Fitting a nanobody to molybdopterin-guanine dinucleotide biosynthesis protein A

A protein surface that mixes exposed backbone with nonpolar side chains poses a double problem: hydrogen bonds need precise alignment, while nonpolar contacts need enough bulk to exclude water without crowding. Such a site on molybdopterin-guanine dinucleotide biosynthesis protein A was the target for a nanobody of 126 residues. All structures and binding outcomes here were computed, not measured.

Target sequence: MVRETASVGVIVERRDLQSPWADHAWLPTAVLVGAPAAAPWTVLEQTSRVTRYYAGAYELEFFGTDTTMYRENLRSRQPSLWVSLRQTNAAPGIVVNLVTADPAEAESLTETNTDIIEAIAMPIELQTRLAAFVDAHHVEQAFVKRKRDRADPEAMARRDHRRLPQSDTELSGRNNKGEEE

Starting nanobody: QVQLVESGGGLVQPGGSLRLSCAASGSDFSLAQHGWYRQAPGKQRELVAHILGGTITDYADSVKGRFTISRDNAKNTVYLQMNSLKPEDTAVYYCNEEGAAIAYGSGRPRGGYESWGQGTQVTVSS

Here is the predicted structure of the unmutated complex.
Amino acid sequence: MVRETASVGVIVERRDLQSPWADHAWLPTAVLVGAPAAAPWTVLEQTSRVTRYYAGAYELEFFGTDTTMYRENLRSRQPSLWVSLRQTNAAPGIVVNLVTADPAEAESLTETNTDIIEAIAMPIELQTRLAAFVDAHHVEQAFVKRKRDRADPEAMARRDHRRLPQSDTELSGRNNKGEEE
Amino acid sequence: QVQLVESGGGLVQPGGSLRLSCAASGSDFSLAQHGWYRQAPGKQRELVAHILGGTITDYADSVKGRFTISRDNAKNTVYLQMNSLKPEDTAVYYCNEEGAAIAYGSGRPRGGYESWGQGTQVTVSS
Repeated sequence: MVRETASVGVIVERRDLQSPWADHAWLPTAVLVGAPAAAPWTVLEQTSRVTRYYAGAYELEFFGTDTTMYRENLRSRQPSLWVSLRQTNAAPGIVVNLVTADPAEAESLTETNTDIIEAIAMPIELQTRLAAFVDAHHVEQAFVKRKRDRADPEAMARRDHRRLPQSDTELSGRNNKGEEE
Repeated sequence: QVQLVESGGGLVQPGGSLRLSCAASGSDFSLAQHGWYRQAPGKQRELVAHILGGTITDYADSVKGRFTISRDNAKNTVYLQMNSLKPEDTAVYYCNEEGAAIAYGSGRPRGGYESWGQGTQVTVSS
């Protein structure tokens, strides 16, 4: 399985609310490239209503089987990373569940649970790395030139049919889709 | 556009002290990481000290215990207090800011950035 990782630091805010329904909300607000080593959930800044935390360093994973989704992300008007927070019984009451560049993975998390999910602008440095990852693996998968239609019934020898996409397609499914190439 | 302006360099005798300042303008200062780097003649630029927030700091081994990085969010300023200076501390010192990538839901999203100051000379000599 082709895989690459990058370390990112996650910044999360706890915001006090004046509401009878909840006294605070958690929100992932920012991502740092080159995440500093420090205790998770170290307070970075506190005002009267907002506490800003360094939630820690997390691995962002790129899988060779997801290059179509990464390309769709990079081509969008808002290239993004998604950060998912999940409530937990352990202090401080929240954890970072996932950081991903895969929009289908983010959508799946939104549909199935109570996670707090935010799109963070993808840092330019990571856009460059992700683009290079896509070029290295997607080009190899799609680099089969054929004179026949993609629907050619013959096997690999005559058709690299589904590896040369007809159009950008949004995929569902996540980390379990990894196949070695 | 983010601009970083260093000051406080100069000539000092061994064992002396200097305090460098780096004033930032146009930045998301409170969400940024900051660093001091130095470059001696004929050497590569090296990290001296790094800070995130007010309390997460890291130092090169060669300066631990002698140098202290700090910052003041109200003034958008990063400091490097340099004590017990040695001739090998002679270099041009540069301030660095790495701004965080910001959530789109914040109303002011940004993909992150890096900015450098022009540098200030520190010379430690008898």

Numbering runs sequentially along each chain, without an antibody scheme. At the start, the nanobody's third binding loop, CDR3, made backbone hydrogen bonds from Ala101, Ile102, Ala103 and Tyr104 to the target's Val31, Ala121, Thr29 and Ala119, respectively. Its CDR2 residues Leu52 and Ile56 rested on a patch around the target's Leu44 and Tyr54. Every replacement was made in the nanobody, on the running best.

In the first round, when it came to Gly111Ile, predicted binding got far worse. This CDR3 glycine had made a backbone hydrogen bond with the target's Ile124, and the variant could not be placed reliably. Isoleucine restricts the backbone more than glycine, which may have mattered in this version of the loop. The starting design stayed the running best.

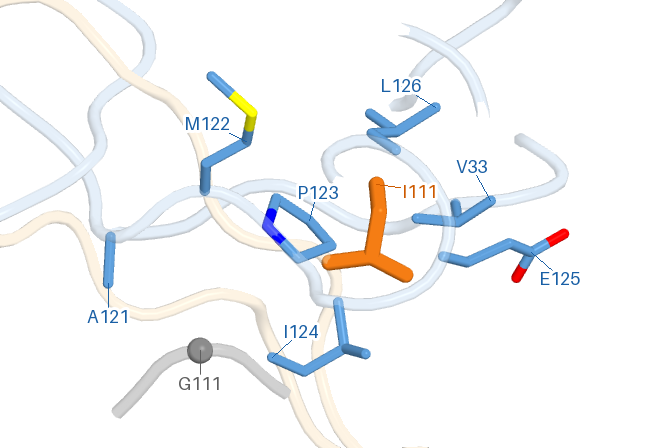
Gly111Ile laid onto the earlier pose near target Pro123, Ile124 and Glu125, with the old side chain gray, the new one orange and target residues blue. The close-ups each come from a single predicted structure, whose polar contacts are dashed; the text goes by what most predictions agree on, which may be fewer bonds.

Round two, His50Ile + Ala101Tyr, brought a sharp drop in predicted binding. His50 in CDR2 had only grazed the target's Pro36, whereas Ala101 had bonded to Val31 and nestled against Pro123. No dependable complex emerged. A tyrosine ring may have been too large so close to the target's backbone, though neither replacement was tested alone.

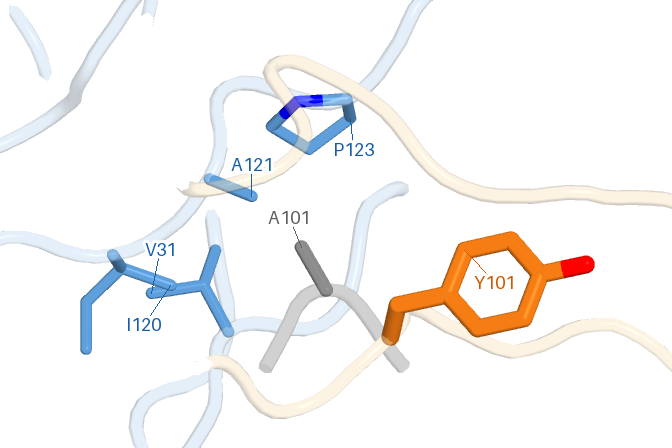
Ala101Tyr laid onto the earlier pose, with target Val31, Ala121 and Pro123.

For Leu31Glu + Ala103Val in round three, the model expected binding to fall steeply. Leu31 in CDR1 had leaned on the target's Arg52, and Ala103 on Thr29. Glutamate could in principle pair with arginine, but no trustworthy pose showed it. Lost nonpolar contact or crowding by the branched valine could each have contributed.

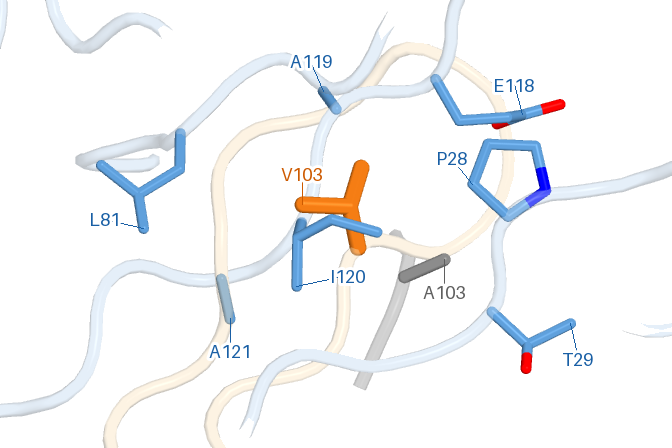
Ala103Val laid onto the earlier pose, with target Thr29, Glu118 and Ala119.

The computed verdict on round four, Leu31Phe + Gly53Ala + Gly111Lys, was strongly destabilizing for binding. Leu31 had touched the target's Arg52, Gly53 in CDR2 had skimmed Leu44, and Gly111 had bonded to Ile124. All three replacements added bulk, but with the variant's position uncertain, the cause remained open.

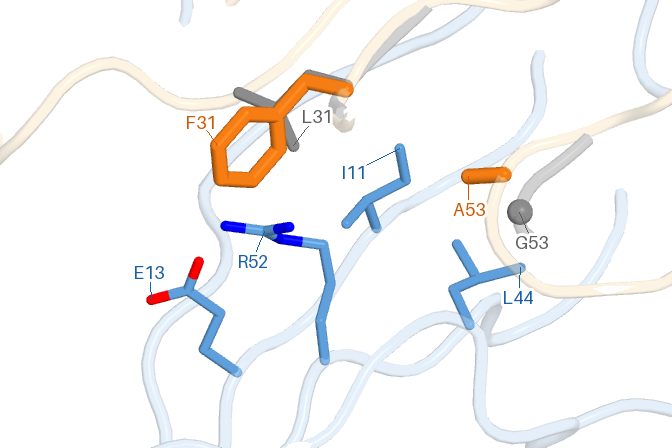
Leu31Phe and Gly53Ala laid onto the earlier pose, with target Ile11, Leu44 and Arg52.

With Asp58Glu + Glu98Gln + Ala103Ser in round five, predicted binding got far better. Ser103 kept alanine's contacts with the target's Thr29 and added a hydrogen bond to Glu118, a natural partner for a small hydroxyl group. Gln98 in CDR3 shed a negative charge but still only brushed the target's Val33, and position 58 in CDR2 had no lasting contact before or after. The credit could not be divided, and all three entered the running best.

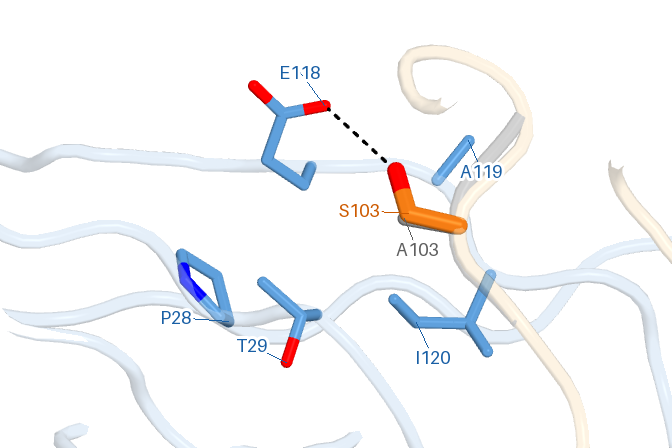
Ala103Ser with target Thr29, Glu118 and Ala119.

In round six, Gln33Tyr + His50Met + Ser103His sent predicted binding far down, and the nanobody adopted a different pose. Gln33 in CDR1 had touched the target's Leu32 and bonded to the Val33 backbone. Tyr33 instead met Ile11, Ala30, Leu32 and Arg52, hydrogen bonding to the last, while Met50 gained contact with Leu32, Gly34 and Pro36. His103, however, lost serine's hold on Thr29 and Glu118. The new contacts apparently could not compensate for a displaced CDR3.

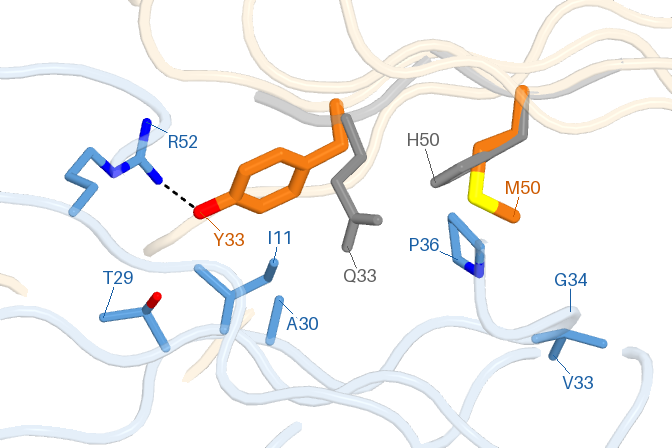
Gln33Tyr and His50Met, with the old binder laid onto the new pose, near target Ile11, Ala30, Pro36 and Arg52.

For Ala100Pro in round seven, the model expected binding to fall. This CDR3 alanine had lightly touched the target's Ala30, Val31 and Leu32, and proline settled against Ala30. The contacts alone did not explain the loss, though proline's rigid ring may have strained the adjoining hydrogen-bonded stretch.

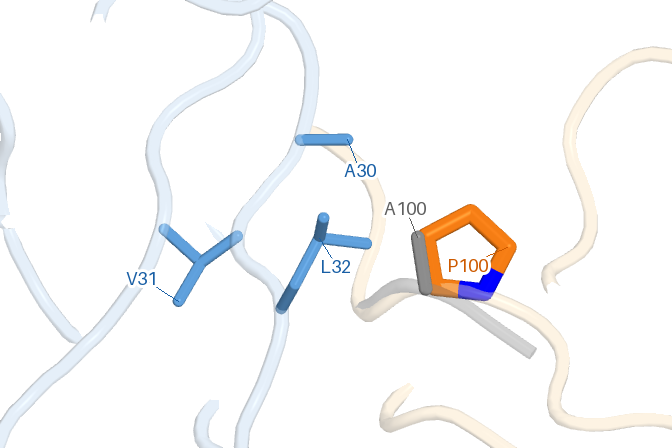
Ala100Pro with target Ala30, Val31 and Leu32.

Round eight, Ser103Thr + Gly111Leu, was judged heavily destabilizing for predicted binding. Ser103 had bonded to the target's Thr29 and Glu118, and Gly111 to Ile124, but the variant had no credible placement. Threonine retains a hydroxyl yet branches like valine, so crowding was plausible. The leucine could equally have been responsible.

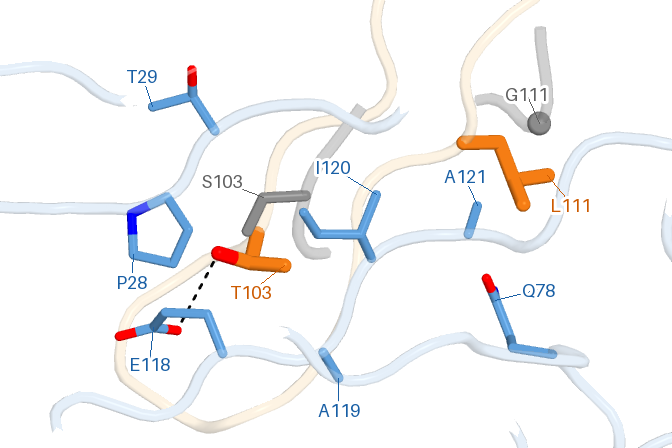
Ser103Thr and Gly111Leu, with target Thr29, Gln78, Glu118 and Ala121.

When it came to Leu31Val + Gly105Val + Gly111Ser in round nine, predicted binding got much worse. Leu31 had rested on the target's Arg52, Gly105 had grazed Glu118 and Ala119, and Gly111 had bonded to Ile124. Removing two CDR3 glycines may have altered the loop's shape, but no reliable structure was available to check.

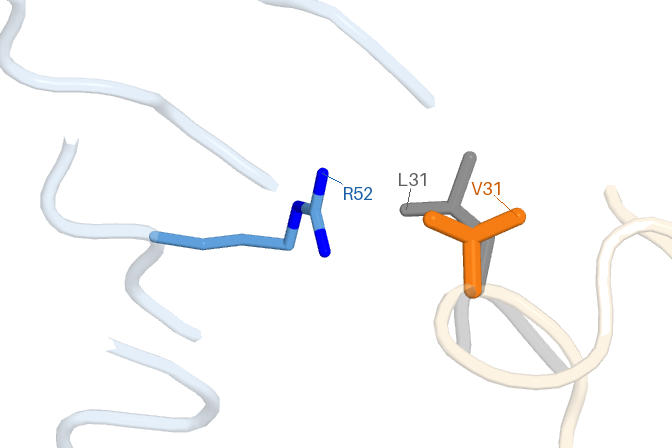
Leu31Val laid onto the earlier pose, with target Arg52.

Round ten combined Leu52Glu + Ser103Arg + Tyr104Arg, and predicted binding went down sharply. Leu52 had covered the target's Leu32, Pro36, Leu44 and Tyr54. Ser103 had sat against Thr29, and Tyr104 against Gln78, Ser80 and the strand from Ala119 to Ala121. No convincing complex formed, perhaps because charges are costly to bury against largely nonpolar surfaces.

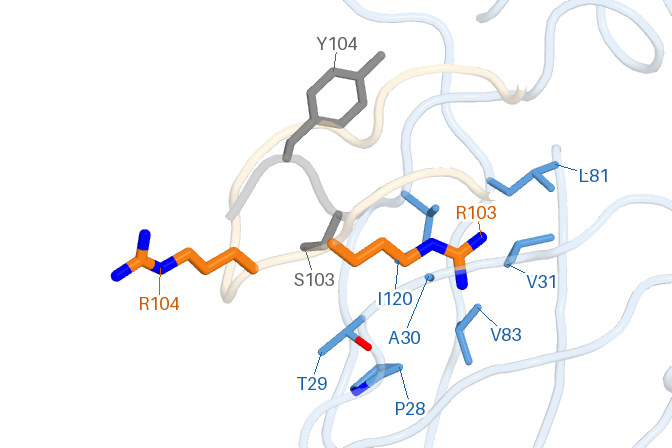
Tyr104Arg and Ser103Arg laid onto the earlier pose, with target Thr29, Val31 and Ile120.

For Ala32Ser + Glu58Asp + Ala100Tyr in round eleven, the model expected a large fall in binding. Nanobody positions 32 and 58 had no stable contact before or after, and Tyr100 lost alanine's light touch on the target's Ala30 to Leu32. The pose shifted, breaking hydrogen bonds from Ile102, Ser103 and Tyr104 to the target's Ala121, Glu118 and Pro79, respectively. Together with the proline result, this suggested little room at position 100.

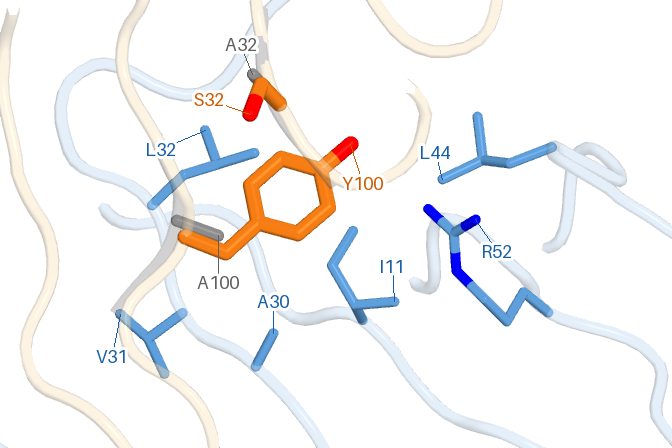
Ala100Tyr and Ala32Ser, with target Ala30, Val31, Leu32 and Arg52.

The computed verdict on Ile102Tyr in round twelve was stabilizing for binding. Tyrosine preserved the backbone bond to the target's Ala121 and added contact with Ala30, whose small side chain probably left room for a ring. Elsewhere, the nanobody's Ser30 bonded to the target's Glu45, and Leu31 reached Leu44 and Glu45. Ile56 let go of Ala38, and Ser103 lost its close fit against Thr29 and its bond to Glu118, so that bond appeared dispensable. Tyr102 joined the running best.

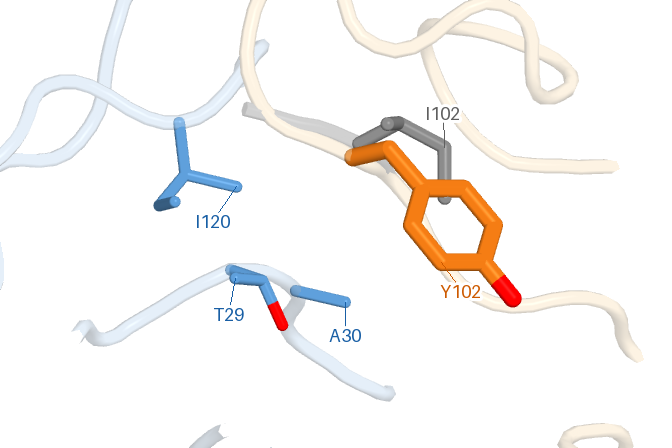
Ile102Tyr with target Thr29, Ala30 and Ile120.

With Gln33Met + Gly111Ile in round thirteen, predicted binding got better. Met33 kept glutamine's contacts with the target's Leu32 and Ala35 but gave up the hydrogen bond to the Val33 backbone. The nanobody's Gln98 took up a bond to that backbone and pressed against Leu32 and Val33. Ile111 exchanged glycine's backbone bond for nonpolar contact with the target's Ile124, while the recent contacts of Ser30 and Leu31 with Glu45 and Leu44 disappeared. Both replacements were carried forward. Gly111Ile alone had fared badly in round one, so its effect seemed to depend on Met33 or on the changes accepted since.

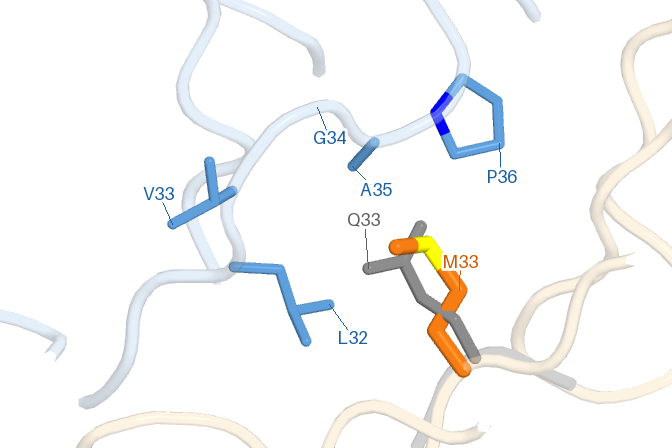
Gln33Met with target Leu32, Val33 and Ala35.

Round fourteen, Tyr104Lys, lowered predicted binding. Tyrosine had lain against the target's Gln78 and Ala119 to Ala121, with hydrogen bonds to the backbones of Gln78, Pro79 and Ala119. Lysine held none of these, and Tyr102 and Ile111 lost their links to the target's Ala121 and Ile124. The nanobody's Arg108 gained a salt bridge with the target's Glu45 but approached the like-charged Arg52. A flexible, charged chain apparently could not stand in for a flat ring with a hydroxyl tip.

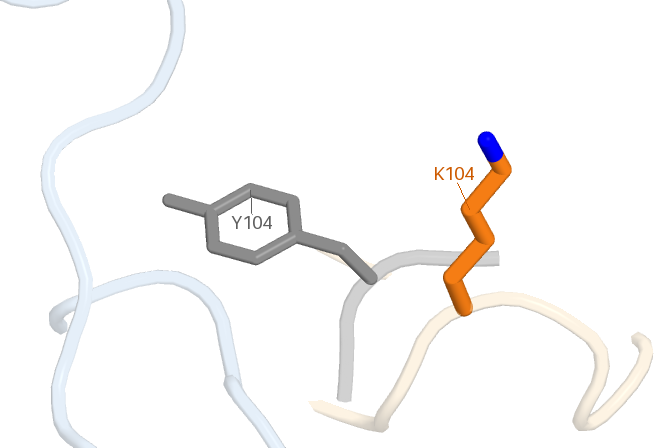
Tyr104Lys, with the old binder laid onto the new pose and no target residue close enough to be drawn.

For Leu52Asp + Tyr104Leu + Arg110Asn in round fifteen, the model expected binding to fall a long way, and it gave no dependable pose. Leu52 had covered the target's Leu32 and Tyr54, Tyr104 had bridged Gln78 and the Ala119 strand, and Arg110 in CDR3 had only brushed Gln78 and Ala121. Aspartate suits a nonpolar patch poorly, and leucine lacks tyrosine's ring and hydroxyl, so either could have contributed.

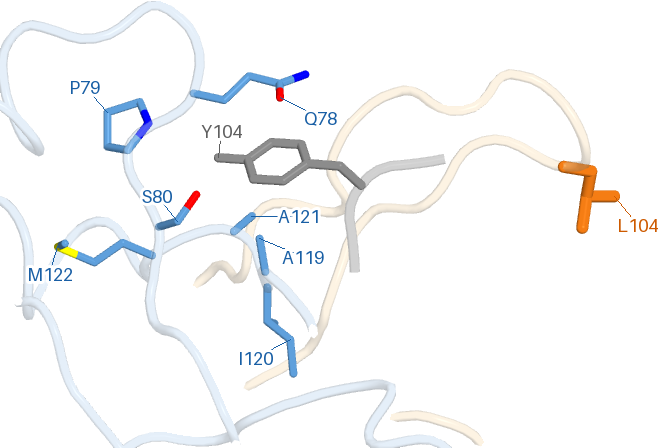
Tyr104Leu laid onto the earlier pose, with target Gln78, Pro79, Ala119 and Ala121.

The overall best came from round thirteen and carried Gln33Met + Asp58Glu + Glu98Gln + Ile102Tyr + Ala103Ser + Gly111Ile. It was predicted to bind far better than the start, with a confidently modelled interface.

Final nanobody: QVQLVESGGGLVQPGGSLRLSCAASGSDFSLAMHGWYRQAPGKQRELVAHILGGTITEYADSVKGRFTISRDNAKNTVYLQMNSLKPEDTAVYYCNEQGAAYSYGSGRPRIGYESWGQGTQVTVSS

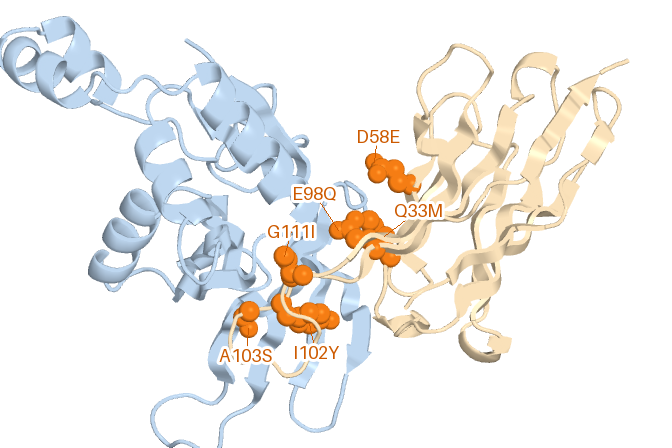
The final complex, with the target pale blue, the nanobody pale orange and the side chains that differ from the start as orange spheres.

The predictions favored a binder whose residues 101 to 104 keep their backbone bonds to the target's Thr29, Val31, Ala119 and Ala121. Along that stretch they favored small side chains at 100, 101 and 103, and tyrosines at 102 and 104, the first against the target's Ala30 and the second reaching Gln78 and Pro79. Around it, the best design placed nonpolar Met33, Leu52 and Ile56 on the target's patch of Leu32, Ala35, Pro36 and Tyr54, with neutral Gln98 bonding to the Val33 backbone. Isoleucine at 111 suited the target's Ile124 only alongside the other accepted replacements. The predictions argued against proline at 100 and lysine at 104 and, less directly because those replacements came in groups, against bulk at 100, 101 or 103 and negative charge at 52.